# A minibinder on the surface of a bacterial dUTPase

The surface this binder covers runs from a short helix across neighbouring strands and loops, mixing nonpolar side chains, charged groups and exposed backbone. It belongs to deoxyuridine 5'-triphosphate nucleotidohydrolase (dUTPase) from Pseudomonadota. The binder is a helical protein of 83 residues.

Target sequence: MTTARRPGKSGAGVRVGVVRLAHGRSLPLPAYQTKGAAGLDLLAALDVQAPMTLAPGARVLVPTGLIIELPPGYEAQVRPRSGLALNYGVTVLNSPGTIDCDYRGEVRVILANLGQAPFEIRRGERIAQLVVSPVTHAELIEVIAVTETARGAGGFGSTGKSGAKENERSRKAVPEKKSIPSPASGSKKTRSAKAGARNR

Starting binder: HDWTGMTPEERDRRRQRIMKGDRAELASTRRQLAADEAQLARVRAAGNSGALRFEALNLQNQMGVLDGEIRETEAELAELAAM

Backbone model:
């Protein structure tokens, strides 16, 4: 039967190469905790004889004992676990910690304690999650002008029509549209999510 | 079993490759530990303000992690050398 690849469900995922380093070789490989989970659990590859106490406000770079090999066109992100964040104030400081497809170093997690009590990290604890996703490389094409949209240069809730006048004051430096002395665009050098929100 | 199905020569080549990587990792980790030790000494010599004590704590956390990595890597090298 040549149908093993036909079930796209079992072959729908992407293959990610993994190497376990010495300090991670006794740990299981990352796994999804549930069938619907978006991320693979990352485990702390600390020495079992030396757990870490992470004081409030402190941070540490925690090893996972893993090197991963992502295929071209994919990234991985190191994201916090919601339970650690809610219950202890422990997060991934640089979340999302992006891993490019050509990175060959150890996957490490920067844990920070924003809580008010010490947090203990032991070998094998689930400290973060790894989310693998496709990434689109952009080709930037410089243009003289961009097409207009209903959103225009308005960000930050620009679709709230019922409060338009109240919100308009908070977003504009100059209020009047008939005012000739005012160019009407006081803070237009702002933030455009020109990083692509406008391109649909 | 990691070694299952290998000839003695395949097993020895894999063992040697792992040991080479472990030695390189050990050297790199020892260099980082020495750098952190030197930085901790500088932080302590600079004073004991709250900010300096916090920097010292972060360095000590990181040094503990590196120490554990060294122990694990040394243990693996010893195990592989005894095969």
């Amino acid at each position: 039967m040549t149908t093993a690849r036909r079930p796209g469900k079992s072959g729908a995922g992407v293959r990610v190469g993994v190497v376990r380093l010495a300090h991670g070789r006794s740990l299981p490989l990352p796994a999804y905790q549930t069938k619907g989970a978006a991320g693979l659990d990352l485990l702390a590859a600390l020495d079992v004889q030396a757990p870490m106490t992470l004081a409030p406000g402190a941070r540490v770079l925690v090893p996972t004992g893993l090197i991963i090999e992502l295929p071209p066109g994919y990234e991985a992100q190191v994201r916090p676990r919601s339970g650690l964040a809610l219950n202890y104030g422990v997060t991934v400081l640089n979340s999302p910690g992006t891993i490019d497809c050509d990175y060959r170093g150890e996957v490490r997690v920067i844990l920070a304690n924003l809580g008010q009590a010490p947090f203990e990290i032991r070998r094998g604890e689930r400290i973060a999650q790894l989310v693998v996703s496709p990434v689109t490389h952009a080709e930037l094409i410089e243009v003289i002008a961009v097409t207009e949209t209903a959103r225009g240069a308005g960000g930050f809730g620009s679709t709230g029509k019922s409060g338009a006048k109240e919100n308009e004051r908070s977003r504009k430096a100059v209020p009047e549209k008939k005012s000739i002395p005012s160019p009407a665009s006081g803070s237009k050098k702002t933030r455009s999510a020109k990083a692509g929100a406008r391109n649909r | 079993h990691d070694w299952t199905g290998m000839t003695p020569e395949e097993r020895d080549r894999r063992r040697q490759r792992i040991m080479k990587g472990d030695r390189a990792e050990l050297a790199s980790t020892r260099r980082q530990l020495a750098a952190d030790e030197a930085q901790l000494a500088r932080v302590r010599a600079a004073g004991n303000s709250g900010a300096l004590r916090f920097e010292a704590l972060n360095l000590q956390n990181q040094m503990g992690v590196l120490d554990g990595e060294i122990r694990e890597t040394e243990a693996e090298l010893a195990e592989l050398a005894a095969m």

The binder's second helix lies along this surface, from target Gly57 and Ala58 at one end to target Ala22 and Arg25 at the other. Every mutation is in the binder, and each design is compared with its parent, the best design up to that point. All structures and binding effects here are computed rather than measured, so they may be mistaken.

## The target's helix and strands

If p.Thr73Phe is the only difference from the parent, does binding remain the same?

Result: No, it is predicted to decrease. Binder Thr73, on the second helix, rests against target Ala22. With phenylalanine the binder has no reliable placement, perhaps because the ring needs more room than this spot offers. Threonine stays.

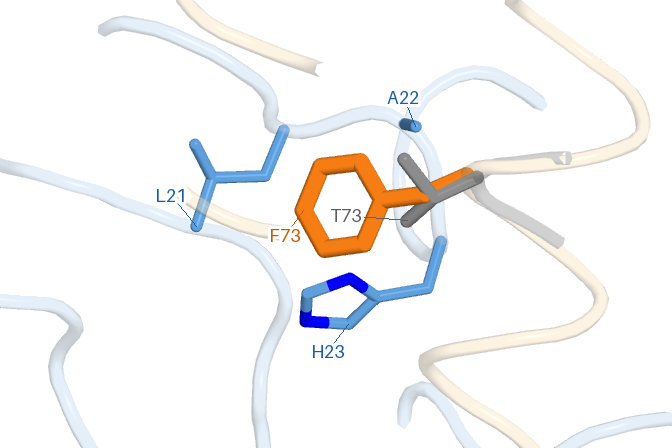
p.Thr73Phe overlaid on the parent's pose, with the old side chain gray, the new one orange, and target Leu21, Ala22 and His23 blue. The close-ups each come from a single predicted structure, whose polar contacts are dashed; only those that persist from model to model count as bonds in the text.

In what direction, if any, does p.Leu57Asp move binding?

Result: Downward, in the prediction. Binder Leu57, on the second helix, only grazes target Ala55 and Ala58, yet aspartate leaves the pose uncertain. A charge may be costly beside these nonpolar residues, which cannot replace the water around it. Leucine is kept.

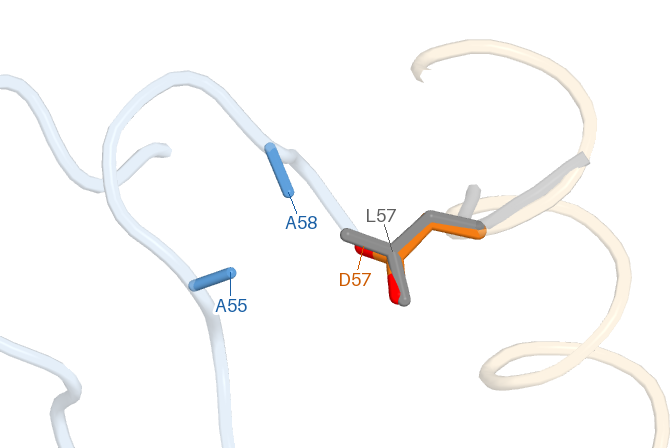
p.Leu57Asp laid onto the parent's pose beside target Ala55 and Ala58.

Does p.Glu69Met damage binding to the target?

Result: It doesn't; predicted binding improves. Binder Glu69, on the second helix, lies against target His23 and Pro63 and forms a salt bridge with Arg108, but also sits near the target's negative Glu106. Methionine keeps the packing and drops both charge interactions. Relief from repulsion and a more hydrophobic fit plausibly outweigh the lost bridge. Met69 is carried forward.

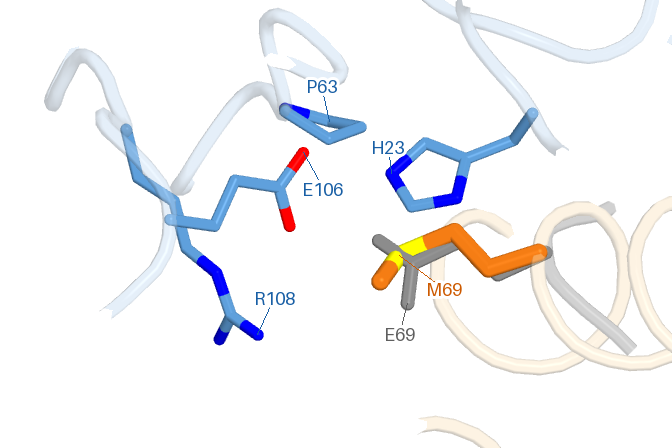
p.Glu69Met among target His23, Pro63, Glu106 and Arg108.

Is p.Ile18Trp bad news for binding?

Result: Yes, modelled binding suffers badly. Binder Ile18, on the first helix, just brushes target Arg25, and the tryptophan design finds no dependable pose. So slight a contact does not explain the loss, though the bulky ring might disturb the binder's own packing. The parent stands.

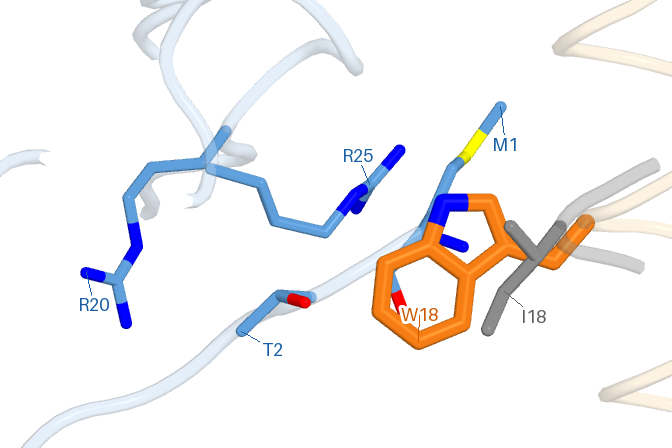
p.Ile18Trp superimposed on the parent's pose near target Met1, Thr2, Arg20 and Arg25.

## The strand edge and the rim

Does the p.Gln62Asp design retain less affinity than the parent?

Result: Yes, it is predicted to retain far less. Binder Gln62, in the middle of the second helix, touches target Leu61 and hydrogen-bonds to its backbone. With aspartate the binder cannot be placed with confidence. A shorter, charged side chain may struggle to hold the strand in this parent, and the mutation is set aside.

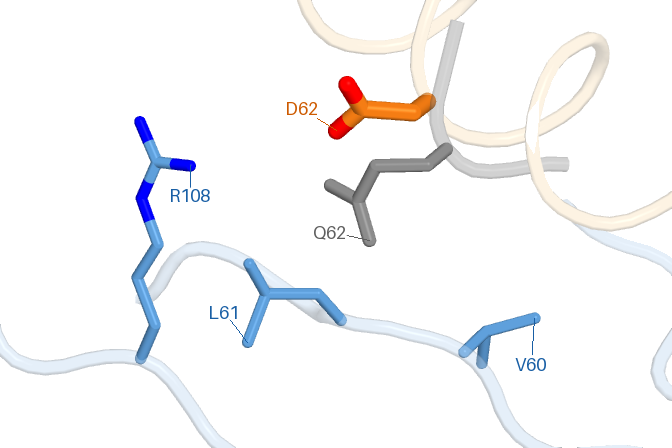
p.Gln62Asp with target Val60, Leu61 and Arg108.

With p.Asn58Tyr as the only change, does binding stay the same?

Result: No, computed binding falls steeply. Binder Asn58, on the second helix, sits against target Arg59 and hydrogen-bonds to its backbone. Tyrosine yields no settled pose, probably because its long ring cannot put a polar group where the small amide sits. Asparagine remains.

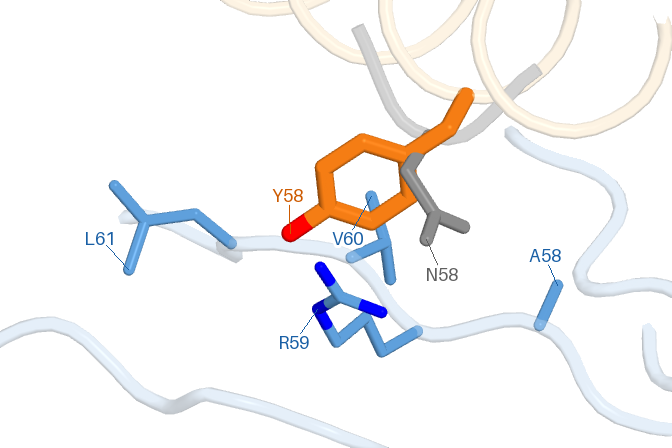
p.Asn58Tyr beside target Ala58, Arg59, Val60 and Leu61.

Which way, if at all, does p.His1Gln shift binding?

Result: Neither way; predicted binding stays about level. Binder His1, in the N-terminal loop, leans on target Arg25, whereas glutamine makes no lasting contact. This rim interaction appears to contribute little. The parent keeps His1.

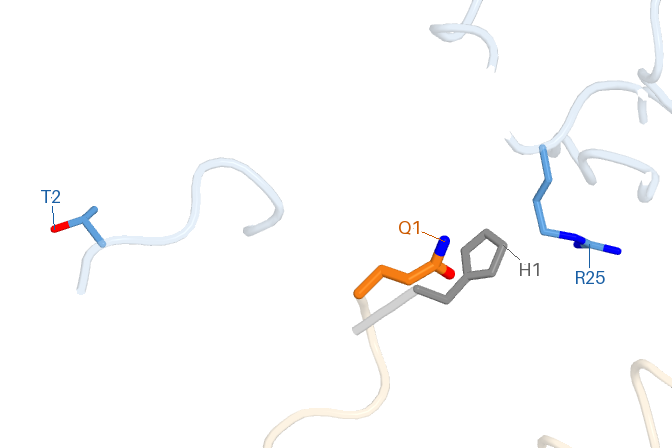
p.His1Gln near target Thr2 and Arg25.

Does p.Asn58Leu harm binding?

Result: It does; predicted binding suffers greatly. Leucine is close to asparagine in size, but its side chain cannot hydrogen-bond to the backbone of target Arg59, and the pose becomes unreliable. This suggests that polarity matters here beyond simple fit. Asn58 stays.

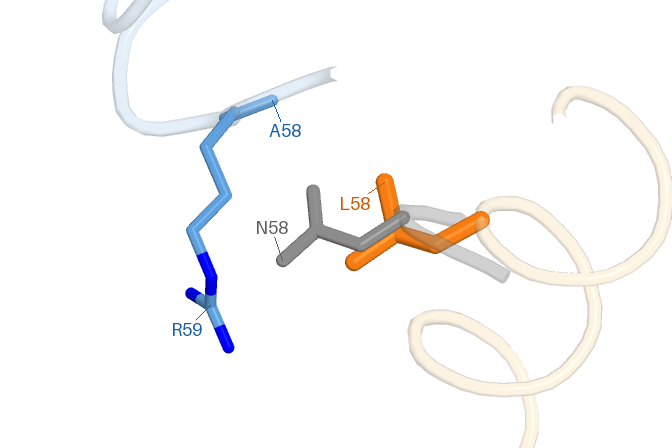
p.Asn58Leu next to target Ala58 and Arg59.

Does p.Phe54Thr spell trouble for binding?

Result: Yes, a large loss is expected. Binder Phe54, on the second helix, covers target Gly57, where the absence of a side chain leaves the backbone accessible. Threonine gives no trustworthy pose. It is probably too short to cover that patch, and its branched shape is less suited to a helix. The parent is unchanged.

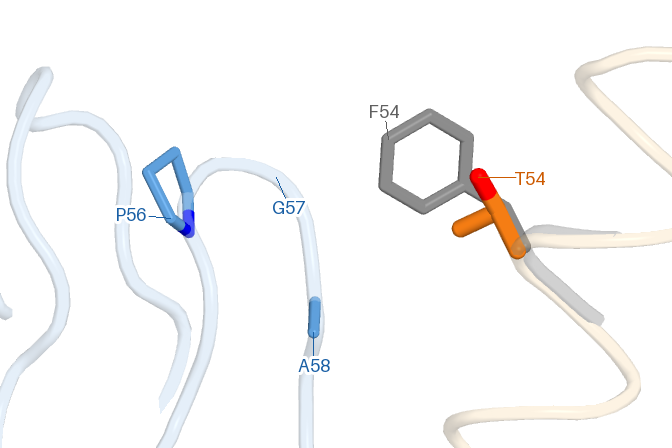
p.Phe54Thr overlaid on the parent's pose at target Pro56, Gly57 and Ala58.

Does the p.Gly64Gln design hold less affinity than the parent?

Result: No, it is predicted to hold more. Binder Gly64, on the second helix, has no stable contact with the target. Glutamine reaches a target loop, hydrogen-bonds to the backbone of Ala50 and Pro51, and lies against the adjoining Met52. These contacts likely explain the gain, and replacing glycine may also steady the helix. Gln64 joins Met69 in the parent.

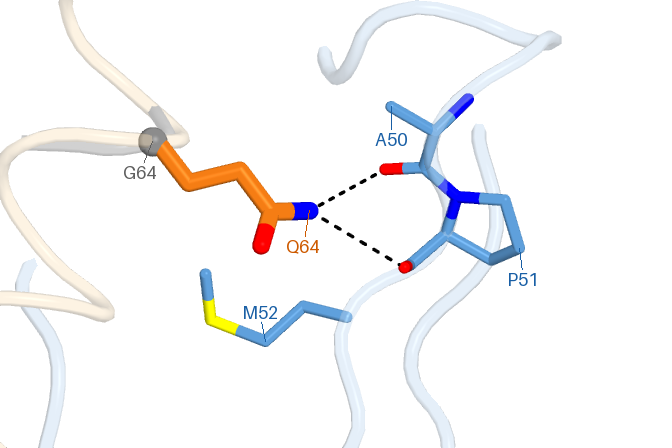
p.Gly64Gln with target Ala50, Pro51 and Met52.

If only p.Gln62Arg separates a design from this parent, is binding unchanged?

Result: No, it drops sharply in the prediction. Binder Gln62 still bonds to the backbone of target Leu61, while arginine leaves the complex poorly defined. Its length, or its positive charge in the vicinity of target Arg108, could be responsible. Arginine is not adopted.

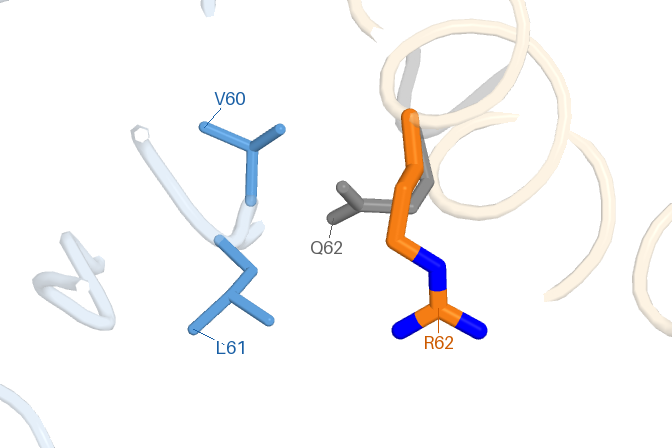
p.Gln62Arg laid onto the parent's pose by target Val60 and Leu61.

In what direction, if any, does p.Asn58Phe take binding?

Result: Far downward, as modelled. Phenylalanine does settle against target Arg59, but the backbone hydrogen bond made by binder Asn58 is gone. Together with tyrosine and leucine, this suggests that nonpolar contact cannot substitute for that bond. Asn58 is retained.

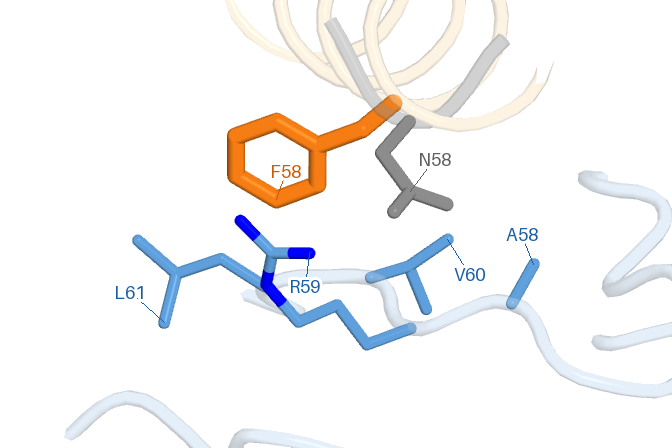
p.Asn58Phe alongside target Ala58, Arg59, Val60 and Leu61.

Is p.Glu25Asn damaging to binding?

Result: It is; computed binding suffers severely. In this parent, binder Glu25 on the first helix rests on target Leu21. Asparagine produces no convincing pose. The shorter side chain may miss the leucine or weaken the helix, although the contact alone hardly accounts for so large a loss. Glu25 stays.

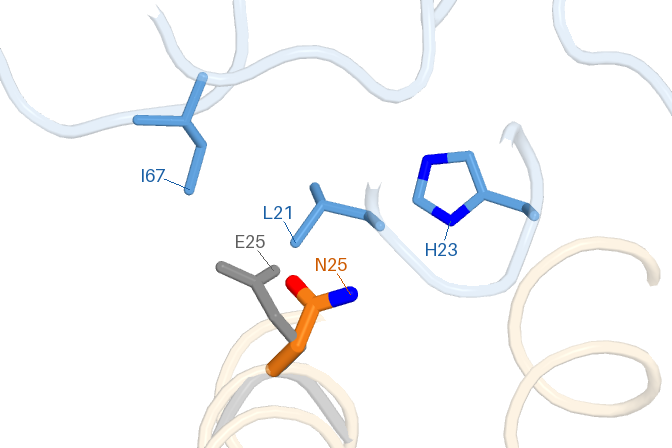
p.Glu25Asn superimposed on the parent's pose near target Leu21, His23 and Ile67.

Is p.Gln62Asp bad news for binding in the parent that carries Gln64?

Result: No, good news: predicted binding rises. Aspartate keeps the hydrogen bond to the backbone of target Leu61, though it gives up glutamine's packing there. Nearby, binder Leu57 now meets target Ala58, binder Asn58 presses on target Arg59, and binder Asn61 bonds to that arginine's backbone. The shorter side chain may let the helix sit closer to the strand.

The same mutation ranks far worse in the parent with Gly64. Gln64 may supply the anchoring that aspartate needs, but variability in the predictions could also contribute. Asp62 is carried forward.

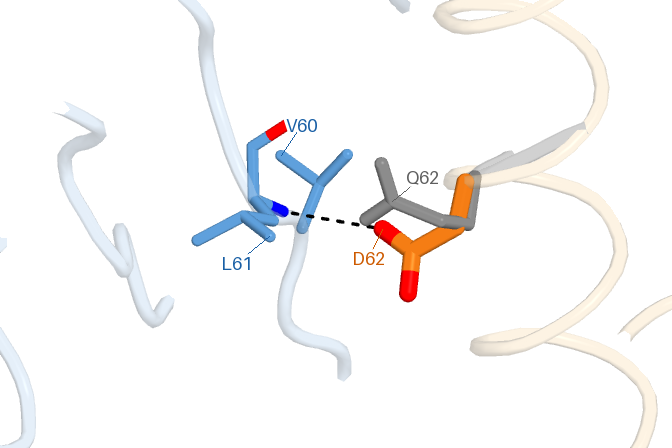
p.Gln62Asp beside target Val60 and Leu61.

## The patches flanking the strand edge

Does the p.Phe54Met design keep less affinity than the parent?

Result: No, its modelled affinity is higher. Binder Phe54 covers target Gly57 and Ala58, and methionine covers the same residues, so the contacts do not explain the gain. A flexible hydrophobic chain may fit more closely than the ring while keeping the reach that threonine lacks. Met54 enters the parent.

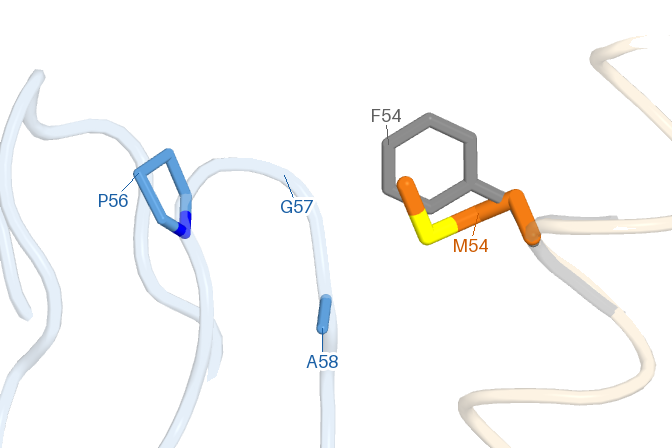
p.Phe54Met at target Pro56, Gly57 and Ala58.

If p.Gly21Leu/p.Glu72Ala is all that differs from the parent, does binding remain the same?

Result: No, it is expected to increase. On the first helix, binder Gly21 makes no persistent contact, whereas the new leucine meets the target's own Leu21. On the second helix, Ala72 keeps glutamate's contact with target His23 and removes a negative charge near target Asp47. Binder Glu76 loses its packing against target Arg25. Added hydrophobic contact and reduced repulsion could each help, but neither is tested alone. Both mutations are kept.

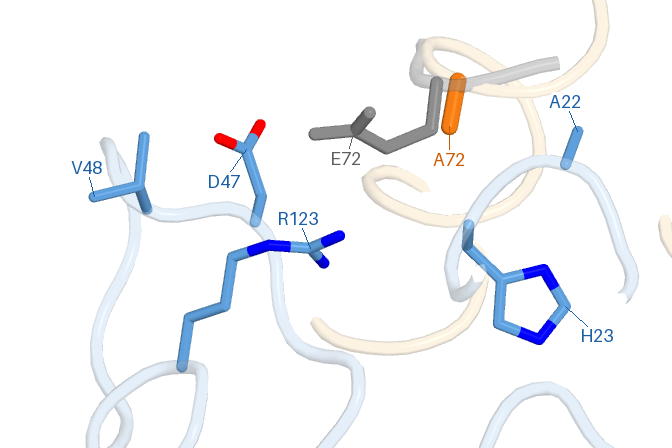
p.Glu72Ala with target Ala22, His23, Asp47, Val48 and Arg123.

Which way, if any, does p.Gly68Tyr/p.Ala72Glu move binding?

Result: In no clear direction; predicted binding stays put. Binder Gly68, on the second helix, scarcely reaches target Asp47. Tyrosine lies against target His23, Leu46 and Asp47 and hydrogen-bonds to Arg123, while the restored binder Glu72 touches target Ala22 as well as His23.

Elsewhere, binder Leu57 loses its packing with target Ala58, and binder Asn61 and Gln64 lose their bonds to the backbone of target Arg59 and Pro51, respectively. Gains in one region seem to cancel losses in another. Neither mutation is carried forward.

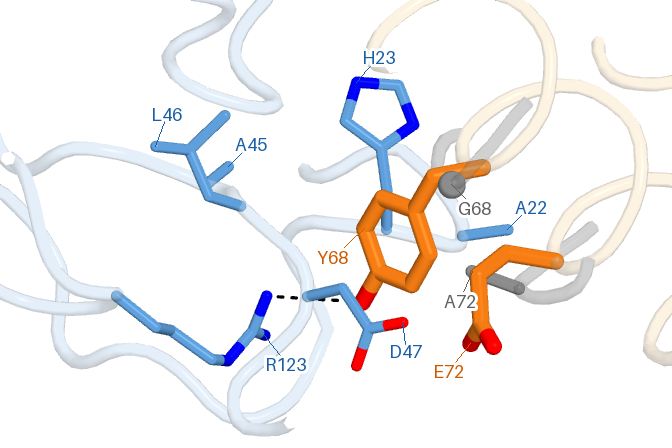
p.Gly68Tyr/p.Ala72Glu among target Ala22, His23, Leu46, Asp47 and Arg123.

Does p.Leu57Gln weaken binding?

Result: It doesn't; computed binding is about the same. Binder Leu57 rests on target Ala58, which glutamine only skims. This packing therefore looks dispensable, and the earlier loss with aspartate may reflect its charge or its poorer fit to a helix. Leu57 stays.

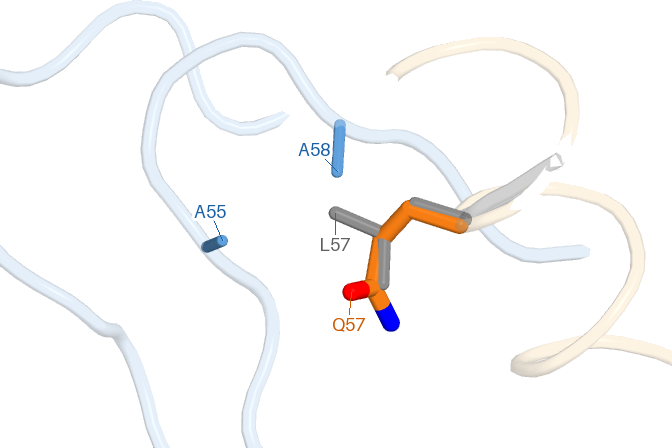
p.Leu57Gln next to target Ala55 and Ala58.

## The whole interface

The best design carries p.Gly21Leu/p.Phe54Met/p.Gln62Asp/p.Gly64Gln/p.Glu69Met/p.Glu72Ala. It is predicted to bind far better than the starting binder, and its interface is modelled with confidence.

Best binder: HDWTGMTPEERDRRRQRIMKLDRAELASTRRQLAADEAQLARVRAAGNSGALRMEALNLQNDMQVLDGMIRATEAELAELAAM

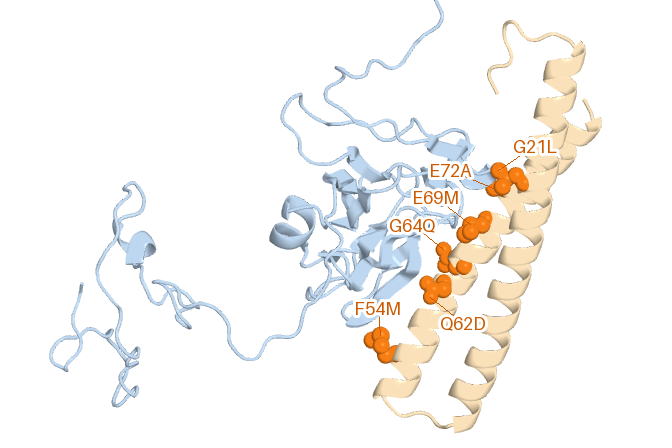
The whole final complex, with the target pale blue, the binder pale orange and side chains that differ from the start as orange spheres.

The predictions favor a helix that offers polar side chains to the target's exposed backbone. Binder Asn58 and Asn61 bond to target Arg59, binder Asp62 to target Leu61, and binder Gln64 to target Ala50 and Pro51. Aspartate at binder position 62 is favored only with Gln64 present.

Around these bonds, they favor hydrophobic side chains with enough reach: binder Met54 over target Gly57 and Ala58, and binder Met69 against target His23 and Pro63. Binder Leu21 and Ala72 are favored as a pair, and binder Glu25 is much preferred to asparagine. Binder Val65 also packs against target Leu46 and Pro63, while salt bridges join binder Asp22 and Glu76 to target Arg25 and binder Arg71 to target Asp47, though no mutation tests these positions.

In the binder, the predictions argue against hydrophobic or aromatic replacements for Asn58, arginine at 62, threonine at 54, aspartate at 57, and large rings at 18 or 73. Positions 1 and 57 tolerate glutamine. New contacts appear most useful when they leave the hydrogen bonds to the target's backbone intact.